# Interface edits in a nanobody against 7,8-dihydroneopterin aldolase

Target, 7,8-dihydroneopterin aldolase from Bacillales: MDKIFVEGMRFYGYHGAYRAENELGQRFNADVVLEMDTRNAASTDELEDTVNYALVYSLAQEIIEGDAVQLVETLANRLADRLLEVFPPVQGVTVKVTKPDPPIHGHYNAVAVEVSRERRRNEH

Starting nanobody, numbered sequentially along the chain: EVQLVESGGGLVQAGGSLGLSCSASGLSFPFLAMGWYRQAPGKQREFVARISLAGILKYADTVKGRFTISRDNAKNTVYLQMNSLKPEDTAVYYCSSTDWLKKEYWGQGTLVTVSS

Predicted complex (target, then binder):
């Protein structure tokens, strides 16, 4: 299965279980991988036969810059579900949401959650 | 060419309900946002409701709790269910949409008349 990457999306949001996160906000990164067969799009050279990357970005932005949730898992799962719903040709999706500067004491680069989804049989 | 066509307008008694729909043609991708505006005679067009691609809803204060917006992304169709209608809701209702290039499209409007 071919892969389409939309990587390095950067947002600012107020998600988190701690009050400081909800009040001050922080940066969030999103990386999306979409699995689909790209051969038809390559033969037609038509934009409508592939994924519109502007729509992928807009979905991520609306979810991650939208109303605050407690868990990064919520963001990642919600974005994965919407990507499958919006793009019928996509057979699988991997979403990684990263807190590059989490307000947790320690020496590390980042905290992230990655989720994967595959299209269910009999889903329309 | 992208075209938006509203339907469902008509005459209804105060307290009644009415459902509007707007179908888009000429675009293969879902819109970033779809929504409704209305214009009463002699007044400026005002925002009613909007639904984003992610499903985020926004309503004007005057319609919250009475109107419900929804969309079908596969059909590029937006709906407005209007309950508990008041004479003040009488207006031409316009469908609006924004594509991925942020270009805005408007329908021709459908008249809703709420009698007392």

All structures and binding outcomes here were predicted by a model, and none was measured experimentally.

## CDR1, CDR3 and the surface around target L55

Round 1 made the edit L32->F in CDR1, where the leucine had rested against target L55. By the model, the variant was far less likely to bind, and the starting design remained the template for further edits. No reliable placement emerged, possibly because the rigid ring did not fit the leucine's space.

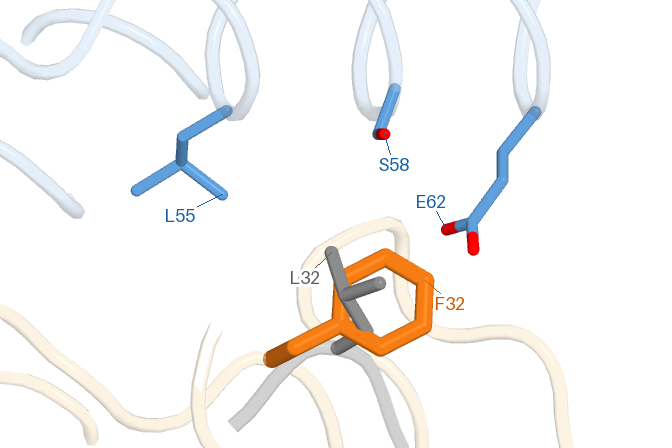
L32->F near target L55, S58 and E62, with the old side chain gray, the new one orange and target residues blue. The close-ups each come from a single predicted structure, whose polar contacts are dashed; only those that persist from model to model count as bonds in the text.

Round 2 combined F29->Y with W100->Y in CDR3. Both original rings touched target L47, N52 and L55, with F29 also reaching E48 and W100 reaching A54. The predicted likelihood of binding was about unchanged, and the template stayed. Y29 kept only target L55, and Y100 lost L47. A new hydrogen bond from binder S28 to target E48 may have compensated.

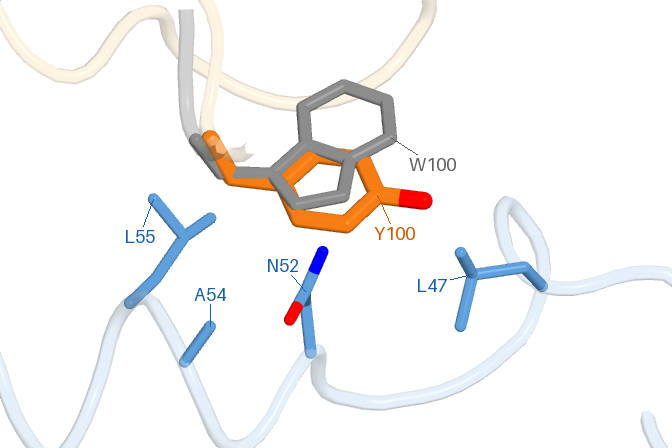
W100->Y beside target L47, N52, A54 and L55.

Round 3 paired F29->Q with L53->M in CDR2. F29 lay against target L47, E48, N52 and L55, and L53 against L55, L59 and V86. The model rated this design more likely to bind, and it became the template. Q29 hydrogen-bonded to the target backbone at L47 and T50, M53 added target S58, and binder P30 reached target V86 and F87. An amide plausibly suited the exposed backbone, and flexible methionine the helix surface, but their contributions were not separated.

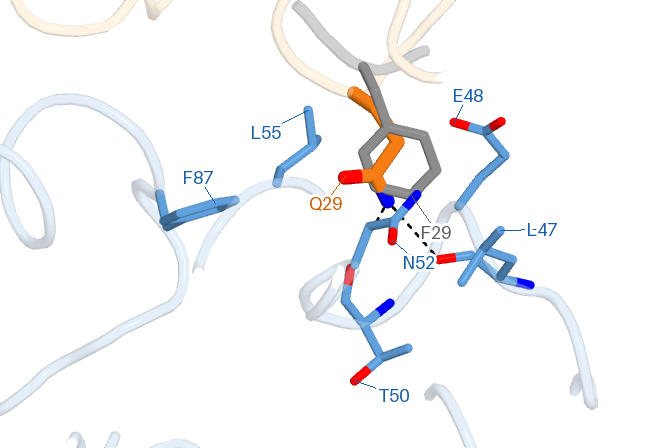
F29->Q among target L47, E48, T50, N52, L55 and F87.

Round 4 tested S28->K and W100->Y. S28 had hydrogen-bonded to the backbone of target E48, while W100 covered L47, N52, A54 and L55. Modelled binding was about as likely as before, and neither edit was kept. K28 formed a salt bridge with target D49, while Y100 lost target L47 and A54, so a gain and a loss may have cancelled.

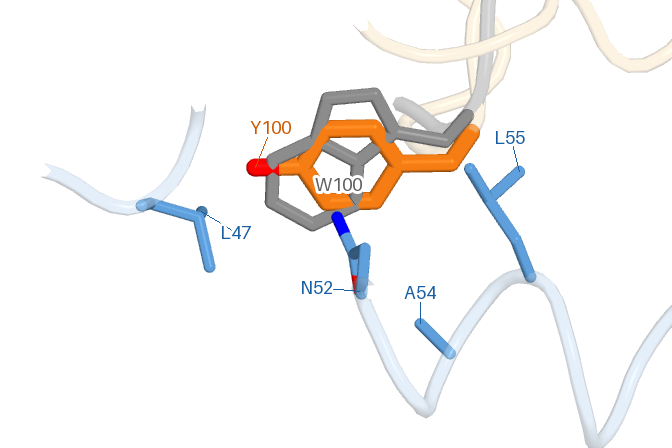
W100->Y with target L47, N52, A54 and L55.

## The loops facing target E48 and E62

Round 5 introduced L27->Q and I56->T. L27 had no consistent target contact, and I56 only grazed target E62. The pair made binding more likely in the model and was carried forward. Q27 merely brushed target E48, whereas T56 hydrogen-bonded to E62. A hydroxyl probably suited that carboxylate better than a hydrocarbon did, although Q27 may also have contributed.

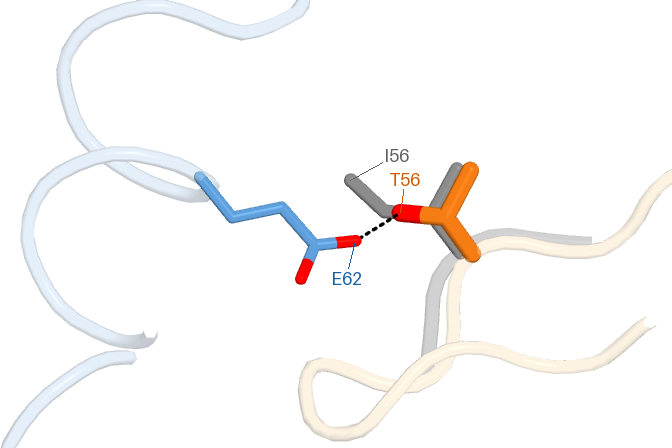
I56->T beside target E62.

Round 6 applied Q27->L and M53->L. Q27 had skimmed target E48, and M53 had contacted L55, S58, L59 and V86. The variant was predicted to be less likely to bind and was set aside. L27 had no stable partner, L53 missed target S58, and binder S28 and Q29 lost hydrogen bonds to target E48. A shifted CDR1, leucine's shorter reach at 53, or both could have been responsible.

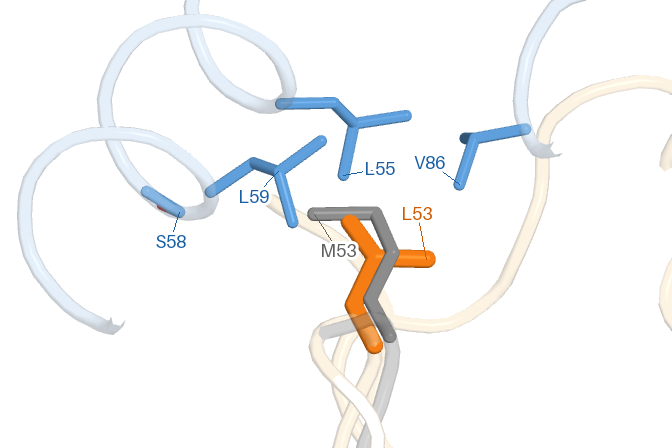
M53->L among target L55, S58, L59 and V86.

Round 7 joined Q27->R, at the fringe of target E48, with L32->F, where leucine met target L55. Binding became far less likely by the model, and the template was retained. R27 still hardly reached E48, and F32 lay against target S58 instead of L55. Binder M53, A54 and W100 lost contacts with target S58, E62 and L47, respectively, suggesting that the ring displaced neighboring loops.

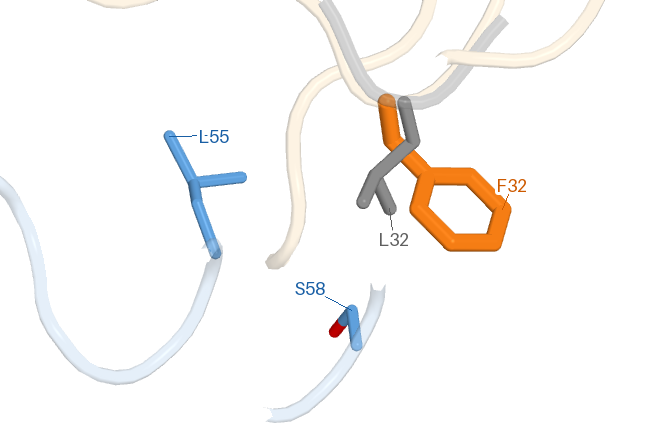
L32->F beside target L55 and S58.

Round 8 made the single edit S52->K, replacing a serine that hydrogen-bonded to target E62. The model found the variant more likely to bind, making it the new template. K52 lay against E62, and the backbones of binder M53, G55 and T56 gained hydrogen bonds to that glutamate. This arrangement apparently outweighed the losses, including M53's contacts with target R82 and V86. Lysine's positive charge may have helped, although no salt bridge appeared.

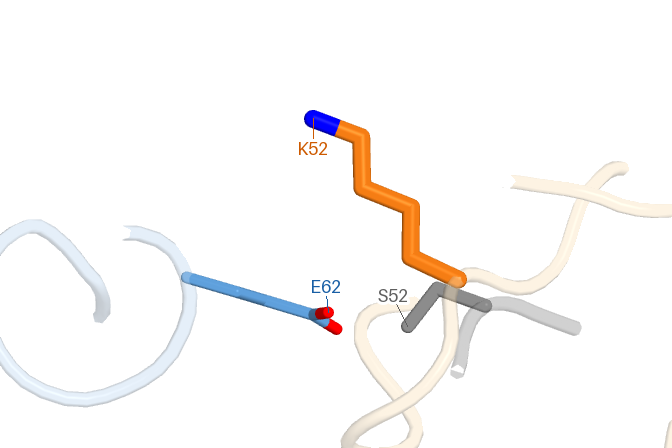
S52->K beside target E62.

## The CDR2 turn and its CDR1 neighbors

Round 9 tested G55->L at a glycine whose backbone bonded to target E62. By the model, binding was neither clearly more nor less likely, so glycine stayed. The leucine leaned on target R82 and gave up the E62 bond, while R82's hydrogen bond moved from binder A54 to M53. The exchange appeared roughly even.

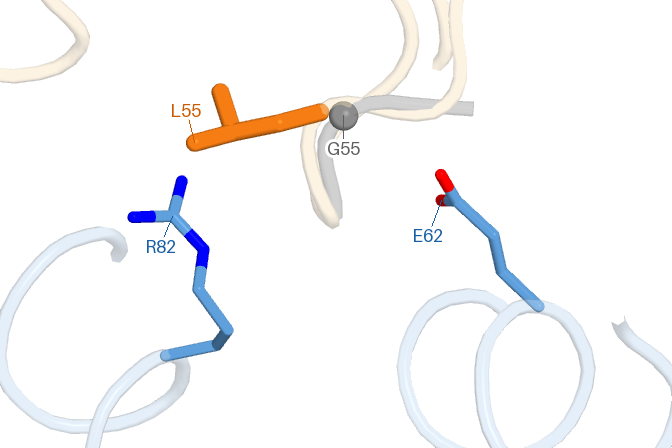
G55->L near target E62 and R82.

Round 10 combined S28->A and T56->R, replacing hydroxyls that hydrogen-bonded to target E48 and E62, respectively. The design was less likely to bind in the prediction and was dropped. Both positions kept their backbone bonds but lost those made by their side chains, the probable cost. An opposite charge near E62 was evidently not enough to offset this.

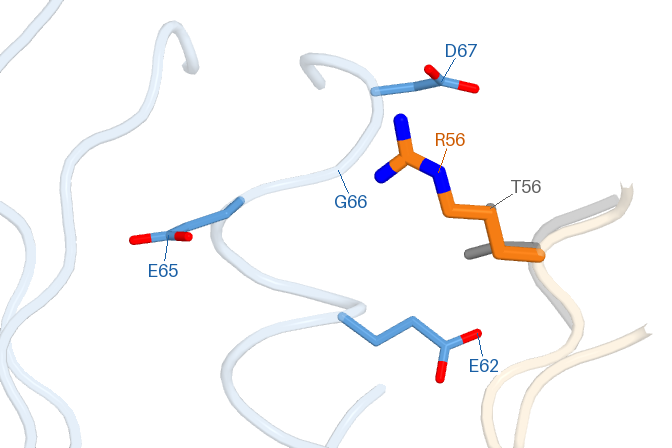
T56->R near target E62, E65, G66 and D67.

Round 11 made A54->I and G55->R. A54 had nestled against target E62 and I63, with backbone bonds to E62 and R82, and G55's backbone also bonded to E62. The model judged binding far less likely, and the template stood. The nanobody could not be placed with confidence, perhaps because adjacent bulky residues crowded this close-fitting turn.

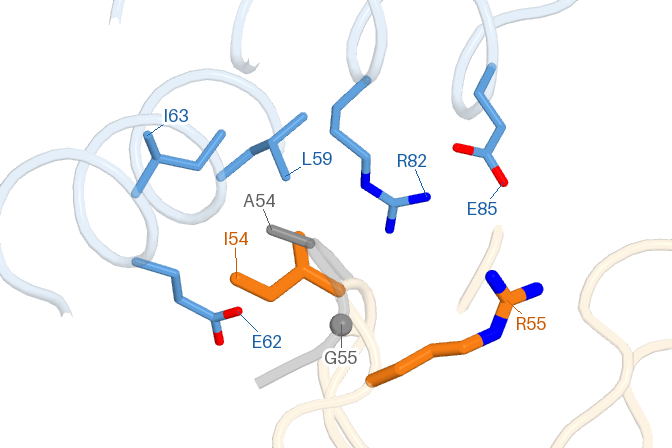
A54->I and G55->R near target L59, E62, I63, R82 and E85.

Round 12 paired Q29->I with G55->W. Q29 had hydrogen-bonded to target E48 and T50, and G55 to E62. Predicted to be far less likely to bind, the variant was discarded. It had no dependable bound structure. Loss of the amide or excess bulk in the turn could have been the cause, though position 55 had tolerated leucine.

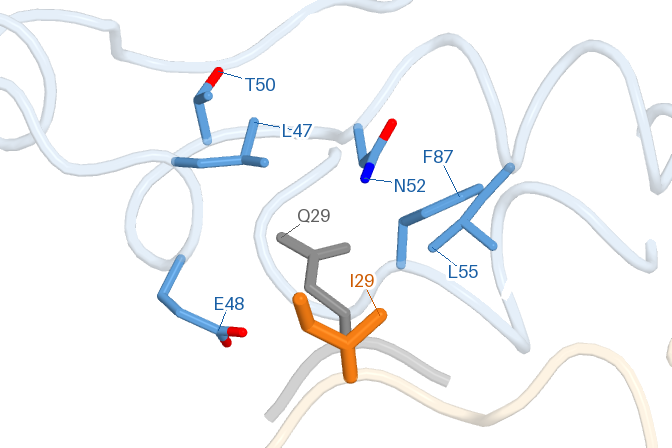
Q29->I, overlaid on the earlier design's pose, with target L47, E48, T50, N52, L55 and F87.

Round 13 introduced S28->Y, at a serine bonded to target E48, and A54->T, at the alanine contacting target E62, I63 and R82. The computed likelihood of binding fell sharply, and neither edit was adopted. No clear binding arrangement emerged. Threonine, branched near the backbone like isoleucine, may have crowded the turn, but the tyrosine could also have interfered.

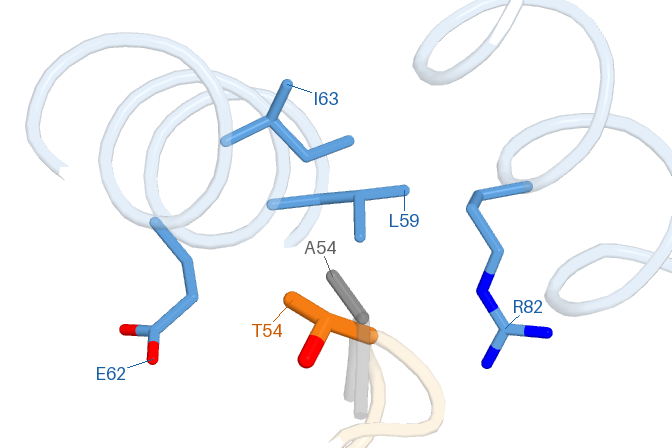
A54->T among target L59, E62, I63 and R82.

Round 14 tested K52->Y and A54->S. Both original side chains lay against target E62, with A54 also touching I63. The model made this variant less likely to bind, leaving the template unchanged. S54 added a side-chain hydrogen bond to E62 but lost I63 and R82, and Y52 scarcely reached E62. Binder G55 and T56 lost their bonds to that glutamate, which probably outweighed the new one.

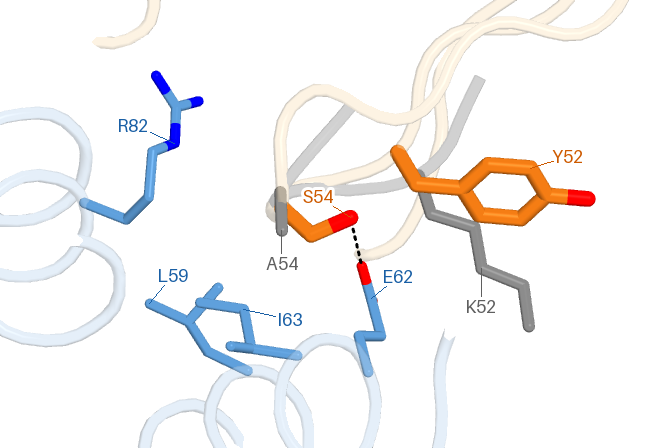
A54->S and K52->Y near target L59, E62, I63 and R82.

## The flanks of CDR1 and CDR2

Round 15 combined S28->K with P30->A. S28 had hydrogen-bonded to target E48, and P30 had sat against target L55, V86 and F87. The design was more likely to bind, by the model, and became the template. K28 kept the backbone bond to E48 and formed a salt bridge with target D49. A30 made only light contact, while binder Q29 gained a hydrogen bond to target N52 and M53 regained target V86. Charge pairing and a more flexible loop may both have helped, but neither edit was tested alone.

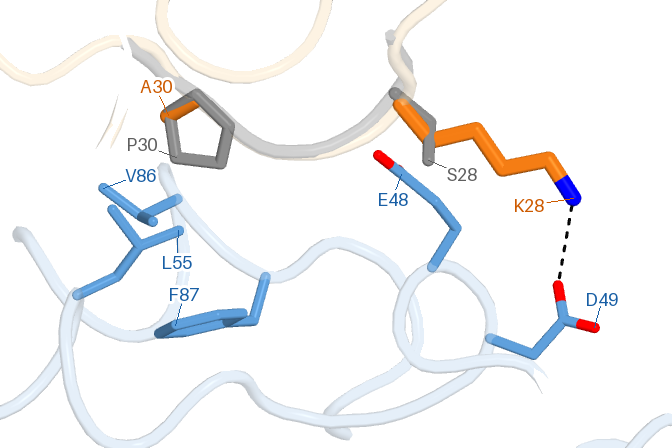
S28->K and P30->A with target E48, D49, L55, V86 and F87.

Round 16 made K52->H and T56->H. Both original residues touched target E62, and T56 also hydrogen-bonded to it. Modelled binding was far less likely, and the edits were rejected. With no trustworthy placement, contacts could not explain the result, though the rings may have fitted poorly around the glutamate.

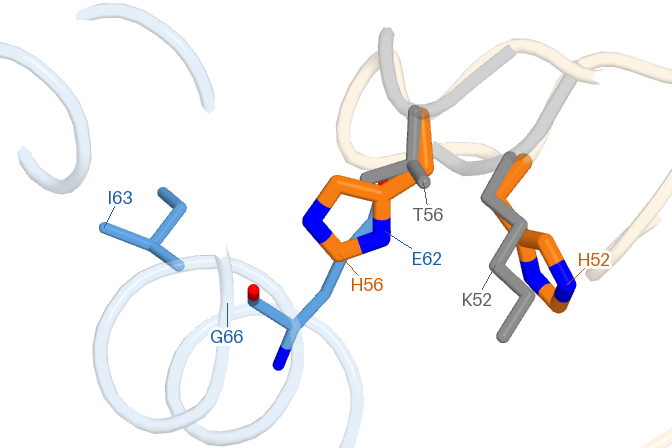
T56->H and K52->H, overlaid on the earlier design's pose, with target E62, I63 and G66.

Round 17 paired L32->F with K52->S. L32 had lightly touched target L55 and S58, and K52 had rested on E62. The model rated the variant far less likely to bind, so the template stayed. No reliable complex was obtained. Phenylalanine was the stronger suspect given round 1, although restoring serine also reversed the edit favored in round 8.

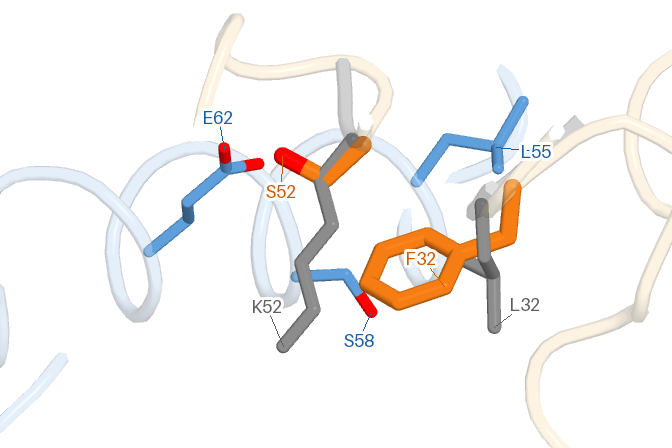
L32->F and K52->S, overlaid on the earlier design's pose, with target L55, S58 and E62.

## The whole interface

The best design came from round 15 and was, by the model, far more likely to bind than the start, with a confidently predicted interface. It carried L27->Q, S28->K, F29->Q, P30->A, S52->K, L53->M and I56->T.

Final nanobody: EVQLVESGGGLVQAGGSLGLSCSASGQKQAFLAMGWYRQAPGKQREFVARIKMAGTLKYADTVKGRFTISRDNAKNTVYLQMNSLKPEDTAVYYCSSTDWLKKEYWGQGTLVTVSS

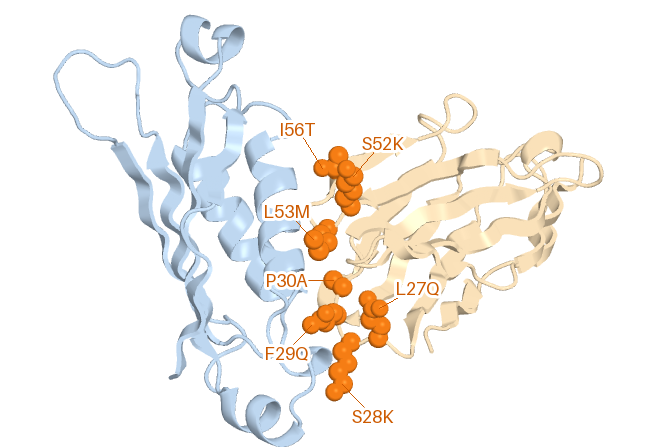
The final complex, with the target pale blue, the binder pale orange and side chains that differ from the start as orange spheres.

The predictions favored two polar anchors flanking a hydrophobic center. In CDR1, lysine at 28 paired with target D49, and glutamine at 29 hydrogen-bonded along target L47 to N52, alongside a polar Q27 and a small A30. In CDR2, lysine at 52, a small alanine at 54 and a hydroxyl at 56 accompanied backbone bonds from positions 53 to 56 that surrounded target E62. Between the anchors, flexible M53 and aromatic W100 covered target L55, while framework N73 touched target E85 and V86.

Tyrosine at 100, in paired edits, and leucine at 55 were tolerated without predicted gain. The predictions most clearly disfavored phenylalanine at 32. On evidence from paired edits only, they also argued against enlarging binder A54, placing rings at 52, putting arginine or tryptophan at 55, and giving up the hydrogen-bonding side chains at 29 and 56.